Design review of an antibody Fv against an Acidianus brierleyi IS110 family transposase

The binder covered a mostly helical surface on the IS110 family transposase of Acidianus brierleyi, along with neighbouring loops and a little strand. The target sequence used may represent a single domain of the protein.

Target sequence: MERKIKPKVFAIDVGESRLVATKMEINNNTVKEADTREFKYNEEGLKELIKFLEGYEEGIMEATGVYFYHVYNVLRDNGLKVNVINPVQTVEVLGKKTDKNDSIRLAIAYAAGTVKGSYQREKCKN

Starting Fv: VH: QVELVQSGAEVKKPGESLKISCKGSGYDFRYGSIGWVRQAPGKGLEWMGIILPLVDRTRYSPSFQGQVTISADKSISTAYLQWSSLKASDTAMYYCARPSHIINSFAPAYWGQGTLVTVSS VL: DIALTQPASVSGSPGQSITISCTGTSSVIEDNDEISWYQQHPGKAPKLMIYEVSKRPSGVSNRFSGSKSGNTASLTISGLQAEDEADYYCSSVVNPRSSYVFGGGTKLTVL

Structure prediction before any mutation:
Amino acid sequence: MERKIKPKVFAIDVGESRLVATKMEINNNTVKEADTREFKYNEEGLKELIKFLEGYEEGIMEATGVYFYHVYNVLRDNGLKVNVINPVQTVEVLGKKTDKNDSIRLAIAYAAGTVKGSYQREKCKN
Amino acid sequence: QVELVQSGAEVKKPGESLKISCKGSGYDFRYGSIGWVRQAPGKGLEWMGIILPLVDRTRYSPSFQGQVTISADKSISTAYLQWSSLKASDTAMYYCARPSHIINSFAPAYWGQGTLVTVSS
Amino acid sequence: DIALTQPASVSGSPGQSITISCTGTSSVIEDNDEISWYQQHPGKAPKLMIYEVSKRPSGVSNRFSGSKSGNTASLTISGLQAEDEADYYCSSVVNPRSSYVFGGGTKLTVL
Repeated sequence: MERKIKPKVFAIDVGESRLVATKMEINNNTVKEADTREFKYNEEGLKELIKFLEGYEEGIMEATGVYFYHVYNVLRDNGLKVNVINPVQTVEVLGKKTDKNDSIRLAIAYAAGTVKGSYQREKCKN
Repeated sequence: QVELVQSGAEVKKPGESLKISCKGSGYDFRYGSIGWVRQAPGKGLEWMGIILPLVDRTRYSPSFQGQVTISADKSISTAYLQWSSLKASDTAMYYCARPSHIINSFAPAYWGQGTLVTVSS
Repeated sequence: DIALTQPASVSGSPGQSITISCTGTSSVIEDNDEISWYQQHPGKAPKLMIYEVSKRPSGVSNRFSGSKSGNTASLTISGLQAEDEADYYCSSVVNPRSSYVFGGGTKLTVL
């Protein structure tokens, strides 16, 4: 199966008290535009995240942090396709975690098709 | 634990206005969307539209754009479906439904009990 | 027009297996993982039986299975029981409209 570069993607790195989201446009295998922003993990921050992602249709996030379910549910319900990966997959994709902005690296991997969501529903409770 | 409880059956005349309600509990209403589904007597299910209360964003199925108003009041965890002027063809069962909270699924998993709306002279 | 086509009715005997089809375009079925199936008994709200093509919610019998091939999704019910007699709807999510589209429904009769 040939991998097709996704032209417009986002990635979200969920922390304990904040979210770091990267959105990017890719043209001819080159990042055309990229924007990374931090959001507080609260109602207002989630509203700002939704506004930040206007014009985007798909992305990826890691199934970690205290409240990743709220972020996932809000984005999904806003009509976005959000793929979820577990921490083991994140290490497999990004290698050793760094002090750098992992949301940028995850967005690039998602756009290139080197990672897909594989979060198991049986572990996710309401 | 997630429950959607709808307002009671309505009998109306053509031309009258109506607002029916759907109260959500067992989850944080701000972060959960509510959709509306119509089922005319003896007919199938029709998706009408959805609201995400967090940003007060409503999206309608093309067939229902301009025909109804979907709204929500976060302070009382309630979504609404509203007509300004009912028609006989609005006679139907109306369900509210919440998309699943399960990862990678948008499927309506939680349904209200339905509100029967009868519009007749 | 509706993008999802189902047979109006199907029937089977207790213990048999039956399959209900749901046909659409590539954007609605073939290239779409958000395909679900609902069971509706008379006078009741629909119940989610299958999501994401082939996955079952907790509490749904493994007699219900879902699949797709090309532009057709399928619900298979094995070991038919009288309580399976109901209307069945397929559905798909159409982005970016965030619209949920239902098929026309199939009435299953258990003879």

On the target, the helices presented charged residues such as E43, K47, R76 and D77, polar N73 and N78, and nonpolar or aromatic L46, I50, Y72 and V74. Loops added G79, L80 and Y119, and a strand added K81.

Binder residues are marked HC for the heavy chain and LC for the light chain, and are numbered sequentially along each chain, not by an antibody scheme. All structures and binding changes were computed, and none was measured in the lab. The starting design could not be placed on the target with confidence.

Trial 1. Carrying HC S33H, the binder was predicted to bind less well than the starting design. The mutation put an imidazole ring in place of a small hydroxyl side chain in CDR-H1. Neither version had a reliable pose, so contacts could not explain the decline. Serine was kept.

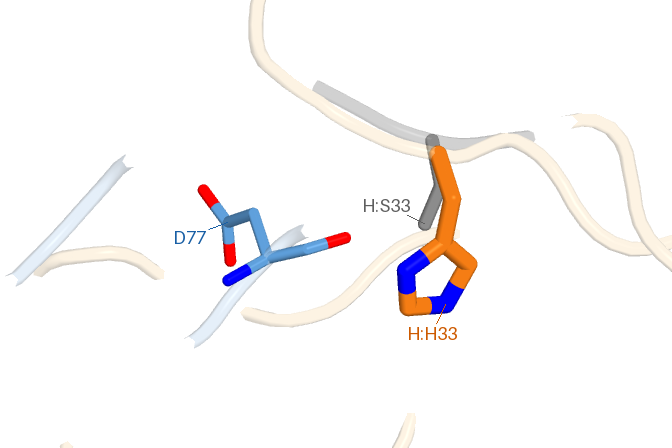
HC S33H near target D77, with the old binder laid onto the new pose, the old side chain in gray, the new one in orange and the target residue in blue. Dashes in these pictures mark polar contacts in a single prediction; the discussion ignores those that don't recur across predictions.

Trial 2. The HC L52D variant looked like a worse binder than the starting design in the prediction. A hydrophobic CDR-H2 side chain became a carboxylate, which is costly to bury without a partner. That may have mattered, but the placement was uncertain both before and after. Leucine stayed.

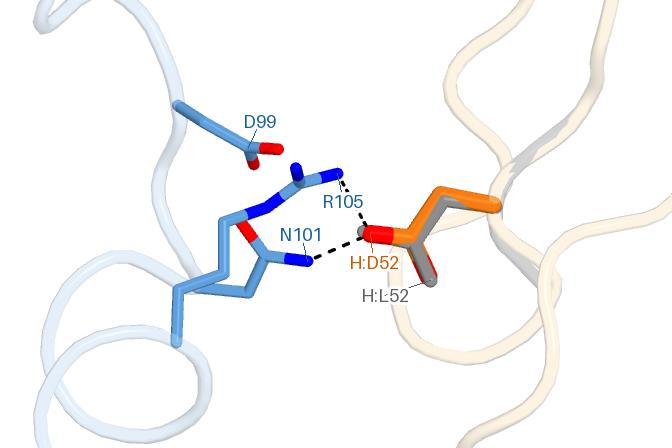
HC L52D with target D99, N101 and R105, the old binder overlaid on the new pose.

Trial 3. HC S105I lowered predicted affinity relative to the starting design. Isoleucine removed a hydroxyl from CDR-H3 and added a branched hydrocarbon, which can restrict the shapes a loop adopts. The binder still had no dependable position on the target, so the cause remained open, and the mutation was dropped.

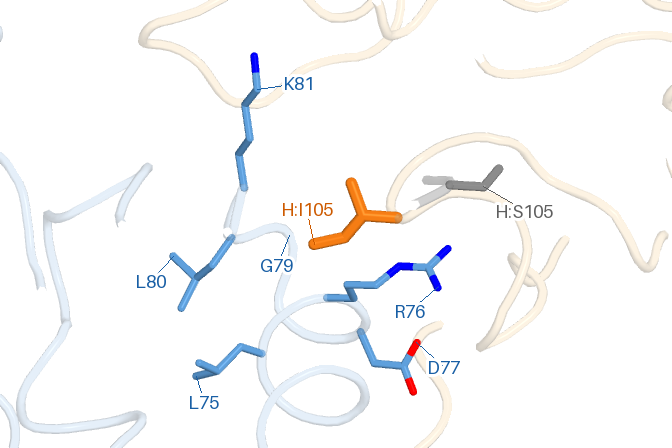
HC S105I with target R76, D77, L80 and K81, the old binder overlaid on the new pose.

Trial 4. HC N104W was assessed as probably giving a worse binder than the starting design, on the computed evidence. It exchanged a small CDR-H3 amide for a bulky indole. The extra aromatic surface did not produce a trustworthy pose, leaving no contacts to compare. The starting design remained the best design so far.

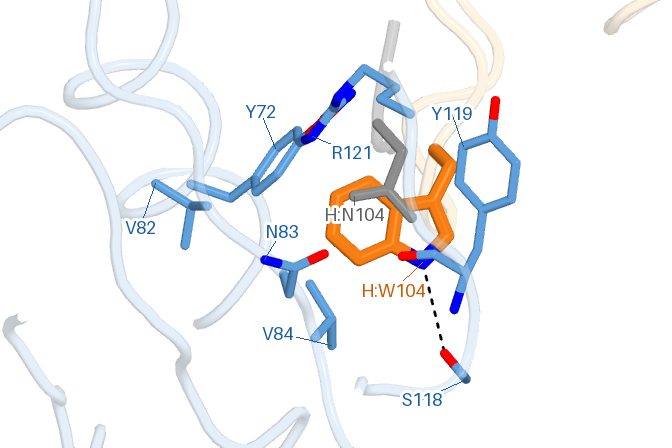
HC N104W with target Y72, V84, Y119 and R121.

Trial 5. Carrying HC N104Q, the binder was improved in predicted binding over the starting design. It now took up a confident pose, in which HC Q104 rested against target Y72 and V84. Its backbone hydrogen-bonded to target Y72, and its side chain to the backbone of target Y119. Glutamine keeps the amide of asparagine and adds one methylene, so the likely benefit was a slim polar group with longer reach, which tryptophan would not have supplied. The mutation was carried forward.

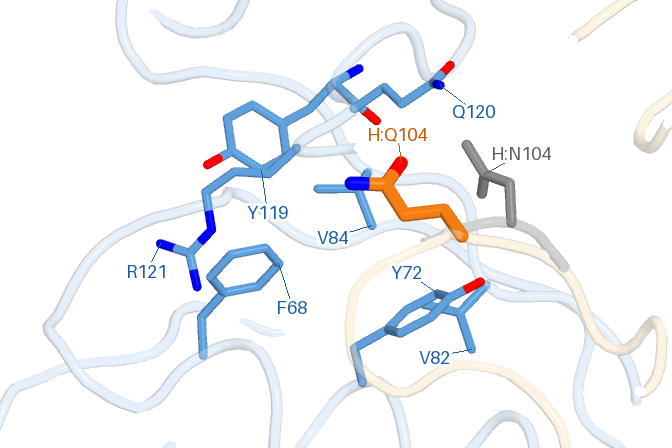
HC N104Q among target Y72, V84, Y119 and R121.

Trial 6. The HC R57S variant was predicted to be a far worse binder than the best design so far. In CDR-H2, HC R57 had formed a salt bridge with target E54 and a hydrogen bond with target N78. With serine, the whole binder lost its well-defined placement, so the decline could not be assigned to those particular bonds. Arginine was retained.

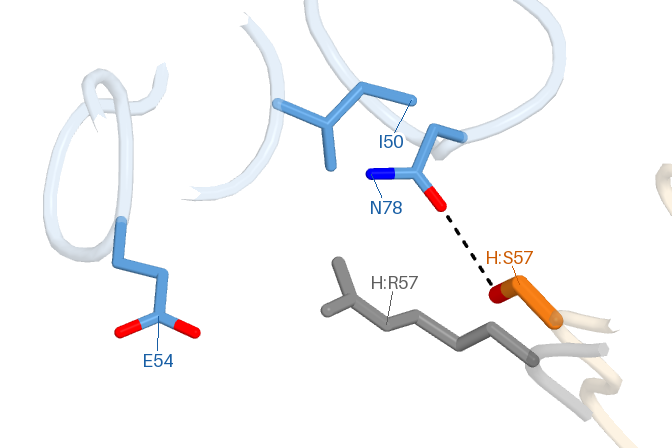
HC R57S with target I50, E54 and N78.

Trial 7. LC P96Y left predicted affinity about level with the best design so far. The CDR-L3 proline had only grazed target G79, and the much larger tyrosine did no more. Elsewhere, the backbone hydrogen bond from HC S105 to target Y72 was lost. The aromatic ring apparently found nothing useful to lie against, and it was not adopted.

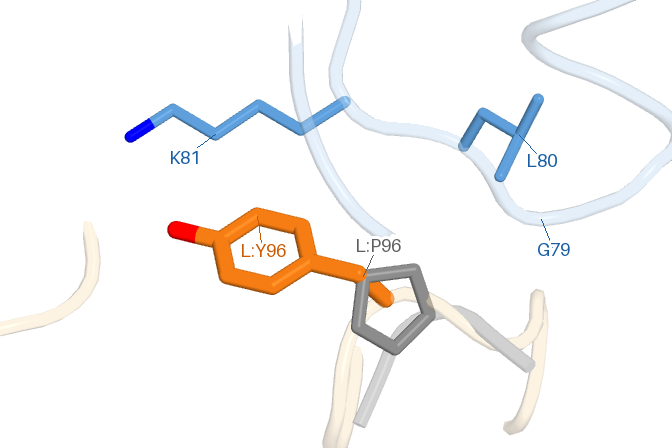
LC P96Y beside target G79, L80 and K81.

Trial 8. LC R97M was probably a neutral change to the best design so far, according to the prediction. The CDR-L3 arginine had brushed target E57, G79 and L80, whereas methionine settled against G79, and the pose shifted. HC H101 gained packing with target N73 and D77 and a hydrogen bond to D77. In exchange, HC S33 lost its hydrogen bond to target D77, HC L54 its contact with target E43, and HC R59 its contact with target N78. Gains and losses seemed to cancel, and arginine stayed.

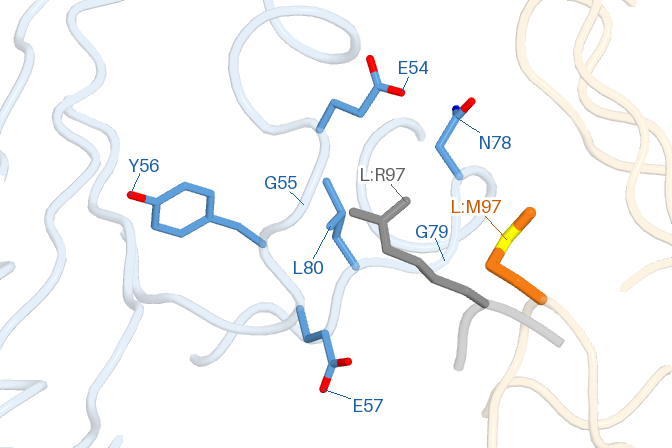
LC R97M with target E57, N78, G79 and L80.

Trial 9. Carrying HC V55E, the binder was severely impaired in modelled binding compared with the best design so far. The CDR-H2 valine had lain against target K47 and I50, and with glutamate no reliable pose remained. A nearby lysine can make an acid look attractive, but this position probably relied on nonpolar contact with the isoleucine and the hydrocarbon stem of the lysine. Valine was kept.

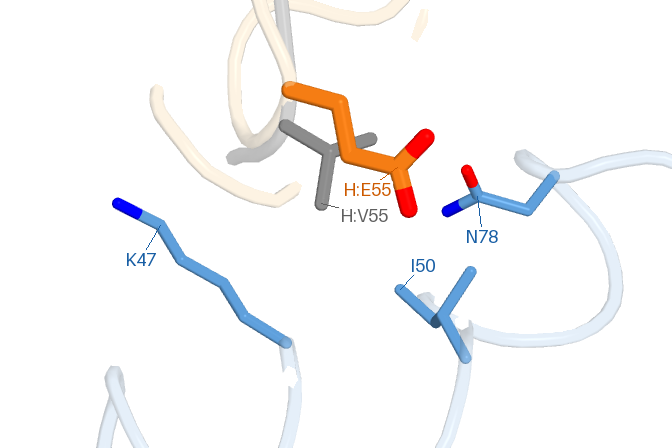
HC V55E with target K47, I50 and N78.

Trial 10. The HC H101D variant looked like a weaker binder than the best design so far when modelled. The CDR-H3 histidine had made a backbone hydrogen bond to target N73. Aspartate bonded to N73 through its side chain and to target R121 through its backbone, and HC Y31 gained a hydrogen bond to the backbone of target E43. However, packing was lost between HC V55 and target K47, and between HC R59 and target N78. Those losses, or a negative charge near target D77, may have outweighed the new bonds. Histidine stayed.

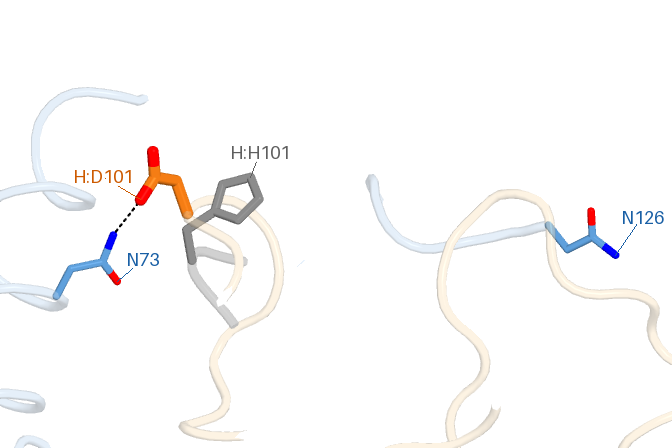
HC H101D with target N73 and N126.

Trial 11. HC I102E raised predicted affinity above that of the best design so far. The CDR-H3 isoleucine had packed against target C124, while glutamate only skimmed target R121 and C124. Nearby, HC H101 gained a backbone hydrogen bond to target R121, and HC F106 came to rest on target L80 and K81. HC L54, V55 and R59 lost packing with target E43, K47 and N78, respectively. The glutamate formed no salt bridge, so the benefit may have come from reseating the surrounding loop. It was carried forward alongside HC N104Q.

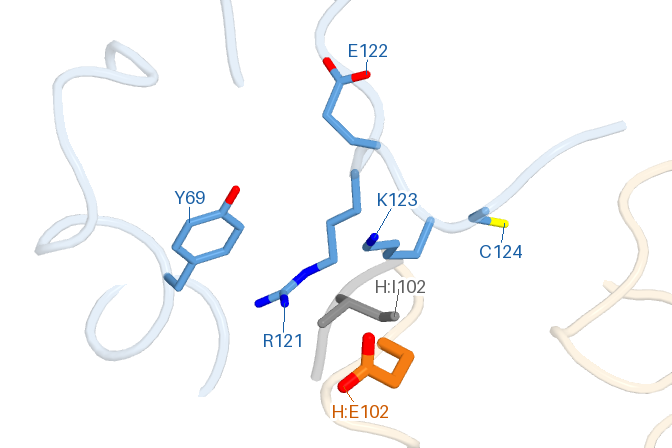
HC I102E with target Y69, R121, K123 and C124.

Trial 12. HC S100E was expected to give a much worse binder than the best design so far. The backbone of this CDR-H3 serine had hydrogen-bonded to target R76, and with glutamate the binder could no longer be placed reliably. Although the arginine offered an opposite charge, the longer acidic side chain may not have fitted the loop shape needed for that bond. Serine was retained.

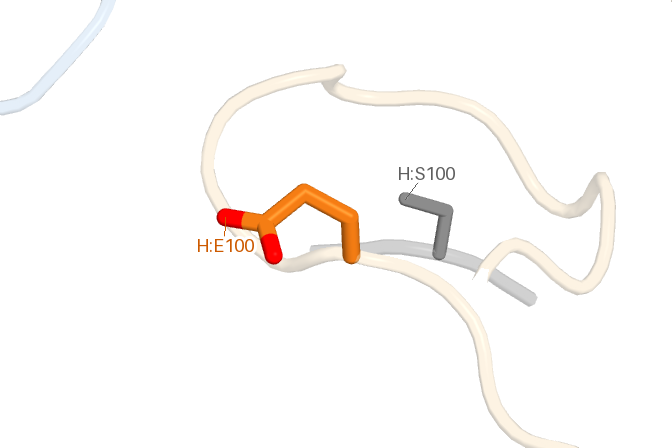
HC S100E, with no target residue near enough to be drawn.

Trial 13. Carrying HC I103E, the binder was essentially unchanged in predicted binding from the best design so far. The CDR-H3 isoleucine had made a backbone hydrogen bond to target R76, whereas glutamate held no consistent contact. HC Q104 picked up a backbone bond to that arginine, and HC H101 gained packing on target D77. HC S33 lost its backbone bond and packing with D77, and HC P99 its packing with target R76. Neighbouring residues seemed to compensate for the losses, and the mutation was not kept.

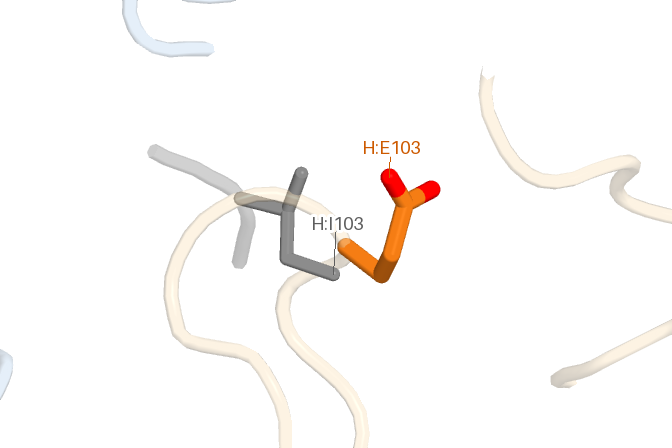
HC I103E, with no target residue within drawing range.

Trial 14. The HC R57D variant looked like a better binder than the best design so far in the prediction. The salt bridge to target E54 disappeared, and aspartate made no lasting target contact. Elsewhere, HC Y31 gained a backbone hydrogen bond to target N78, and HC V55 regained its packing on target K47. HC S33 traded its backbone bond and packing with target D77 for a hydrogen bond to that residue's backbone, while HC P99 lost contact with target R76. The gain was probably indirect, through adjustment of CDR-H1 and CDR-H2. The contacts did not explain why serine here had fared so badly, though it had been tried without HC I102E. Aspartate was kept.

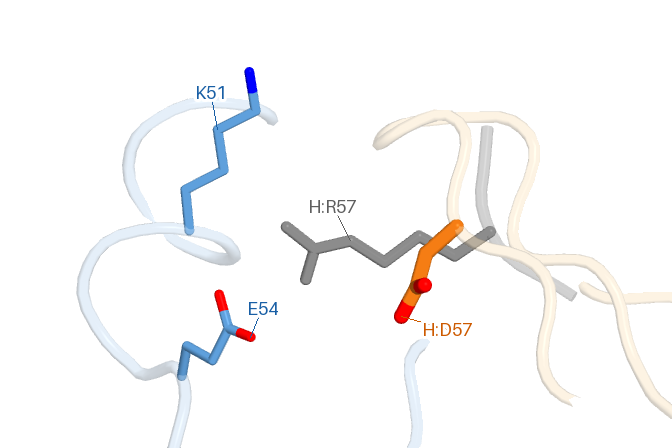
HC R57D with target K51 and E54.

The best design overall was HC R57D + HC I102E + HC N104Q, with the light chain unchanged. It was predicted to bind far better than the starting design, and its interface was modelled with moderate confidence.

Final Fv: VH: QVELVQSGAEVKKPGESLKISCKGSGYDFRYGSIGWVRQAPGKGLEWMGIILPLVDDTRYSPSFQGQVTISADKSISTAYLQWSSLKASDTAMYYCARPSHEIQSFAPAYWGQGTLVTVSS VL: DIALTQPASVSGSPGQSITISCTGTSSVIEDNDEISWYQQHPGKAPKLMIYEVSKRPSGVSNRFSGSKSGNTASLTISGLQAEDEADYYCSSVVNPRSSYVFGGGTKLTVL

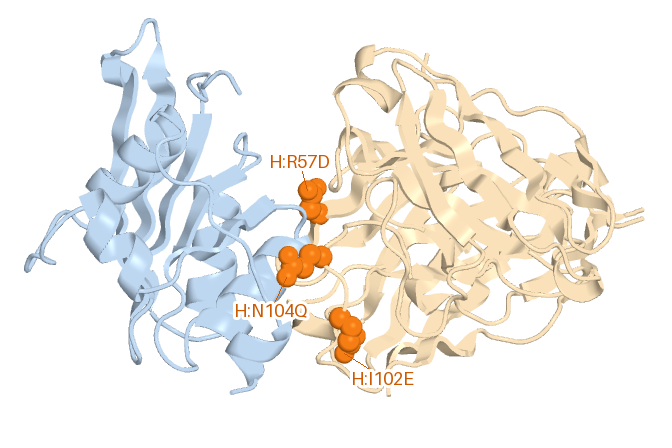
The whole final complex, with the target in pale blue, the binder in pale orange and the side chains of HC R57D + HC I102E + HC N104Q as orange spheres.

For this target, the predictions favored nonpolar packing bordered by complementary charges. In the final model, HC L54 and V55 covered target L46, K47 and I50, and HC L52 met target N78. Aromatic HC Y31 lay against target E43, L46, H70 and V74, and HC F106 against target R76 and G79 through K81. Basic HC R30 and framework HC K74 paired with target E43, HC R98 with target D77, and acidic LC E34 with target R76. These aromatic and salt-bridging positions were not varied, so their roles rested on the structure alone.

Among the positions tried, the predictions favored glutamine at HC 104 to reach the backbone of target Y119, histidine at HC 101 beside target N73 and D77, hydrophobic residues at HC 52 and 55, and small serines at HC 33, 100 and 105. Acids were favored at HC 57 and 102, where they made little direct contact, while the mutations at HC 103, LC 96 and LC 97 made little difference. The predictions argued against acids at HC 52, 55, 100 and 101, against the bulkier residues tried at HC 33 and 105, and against tryptophan at HC 104 or serine at HC 57.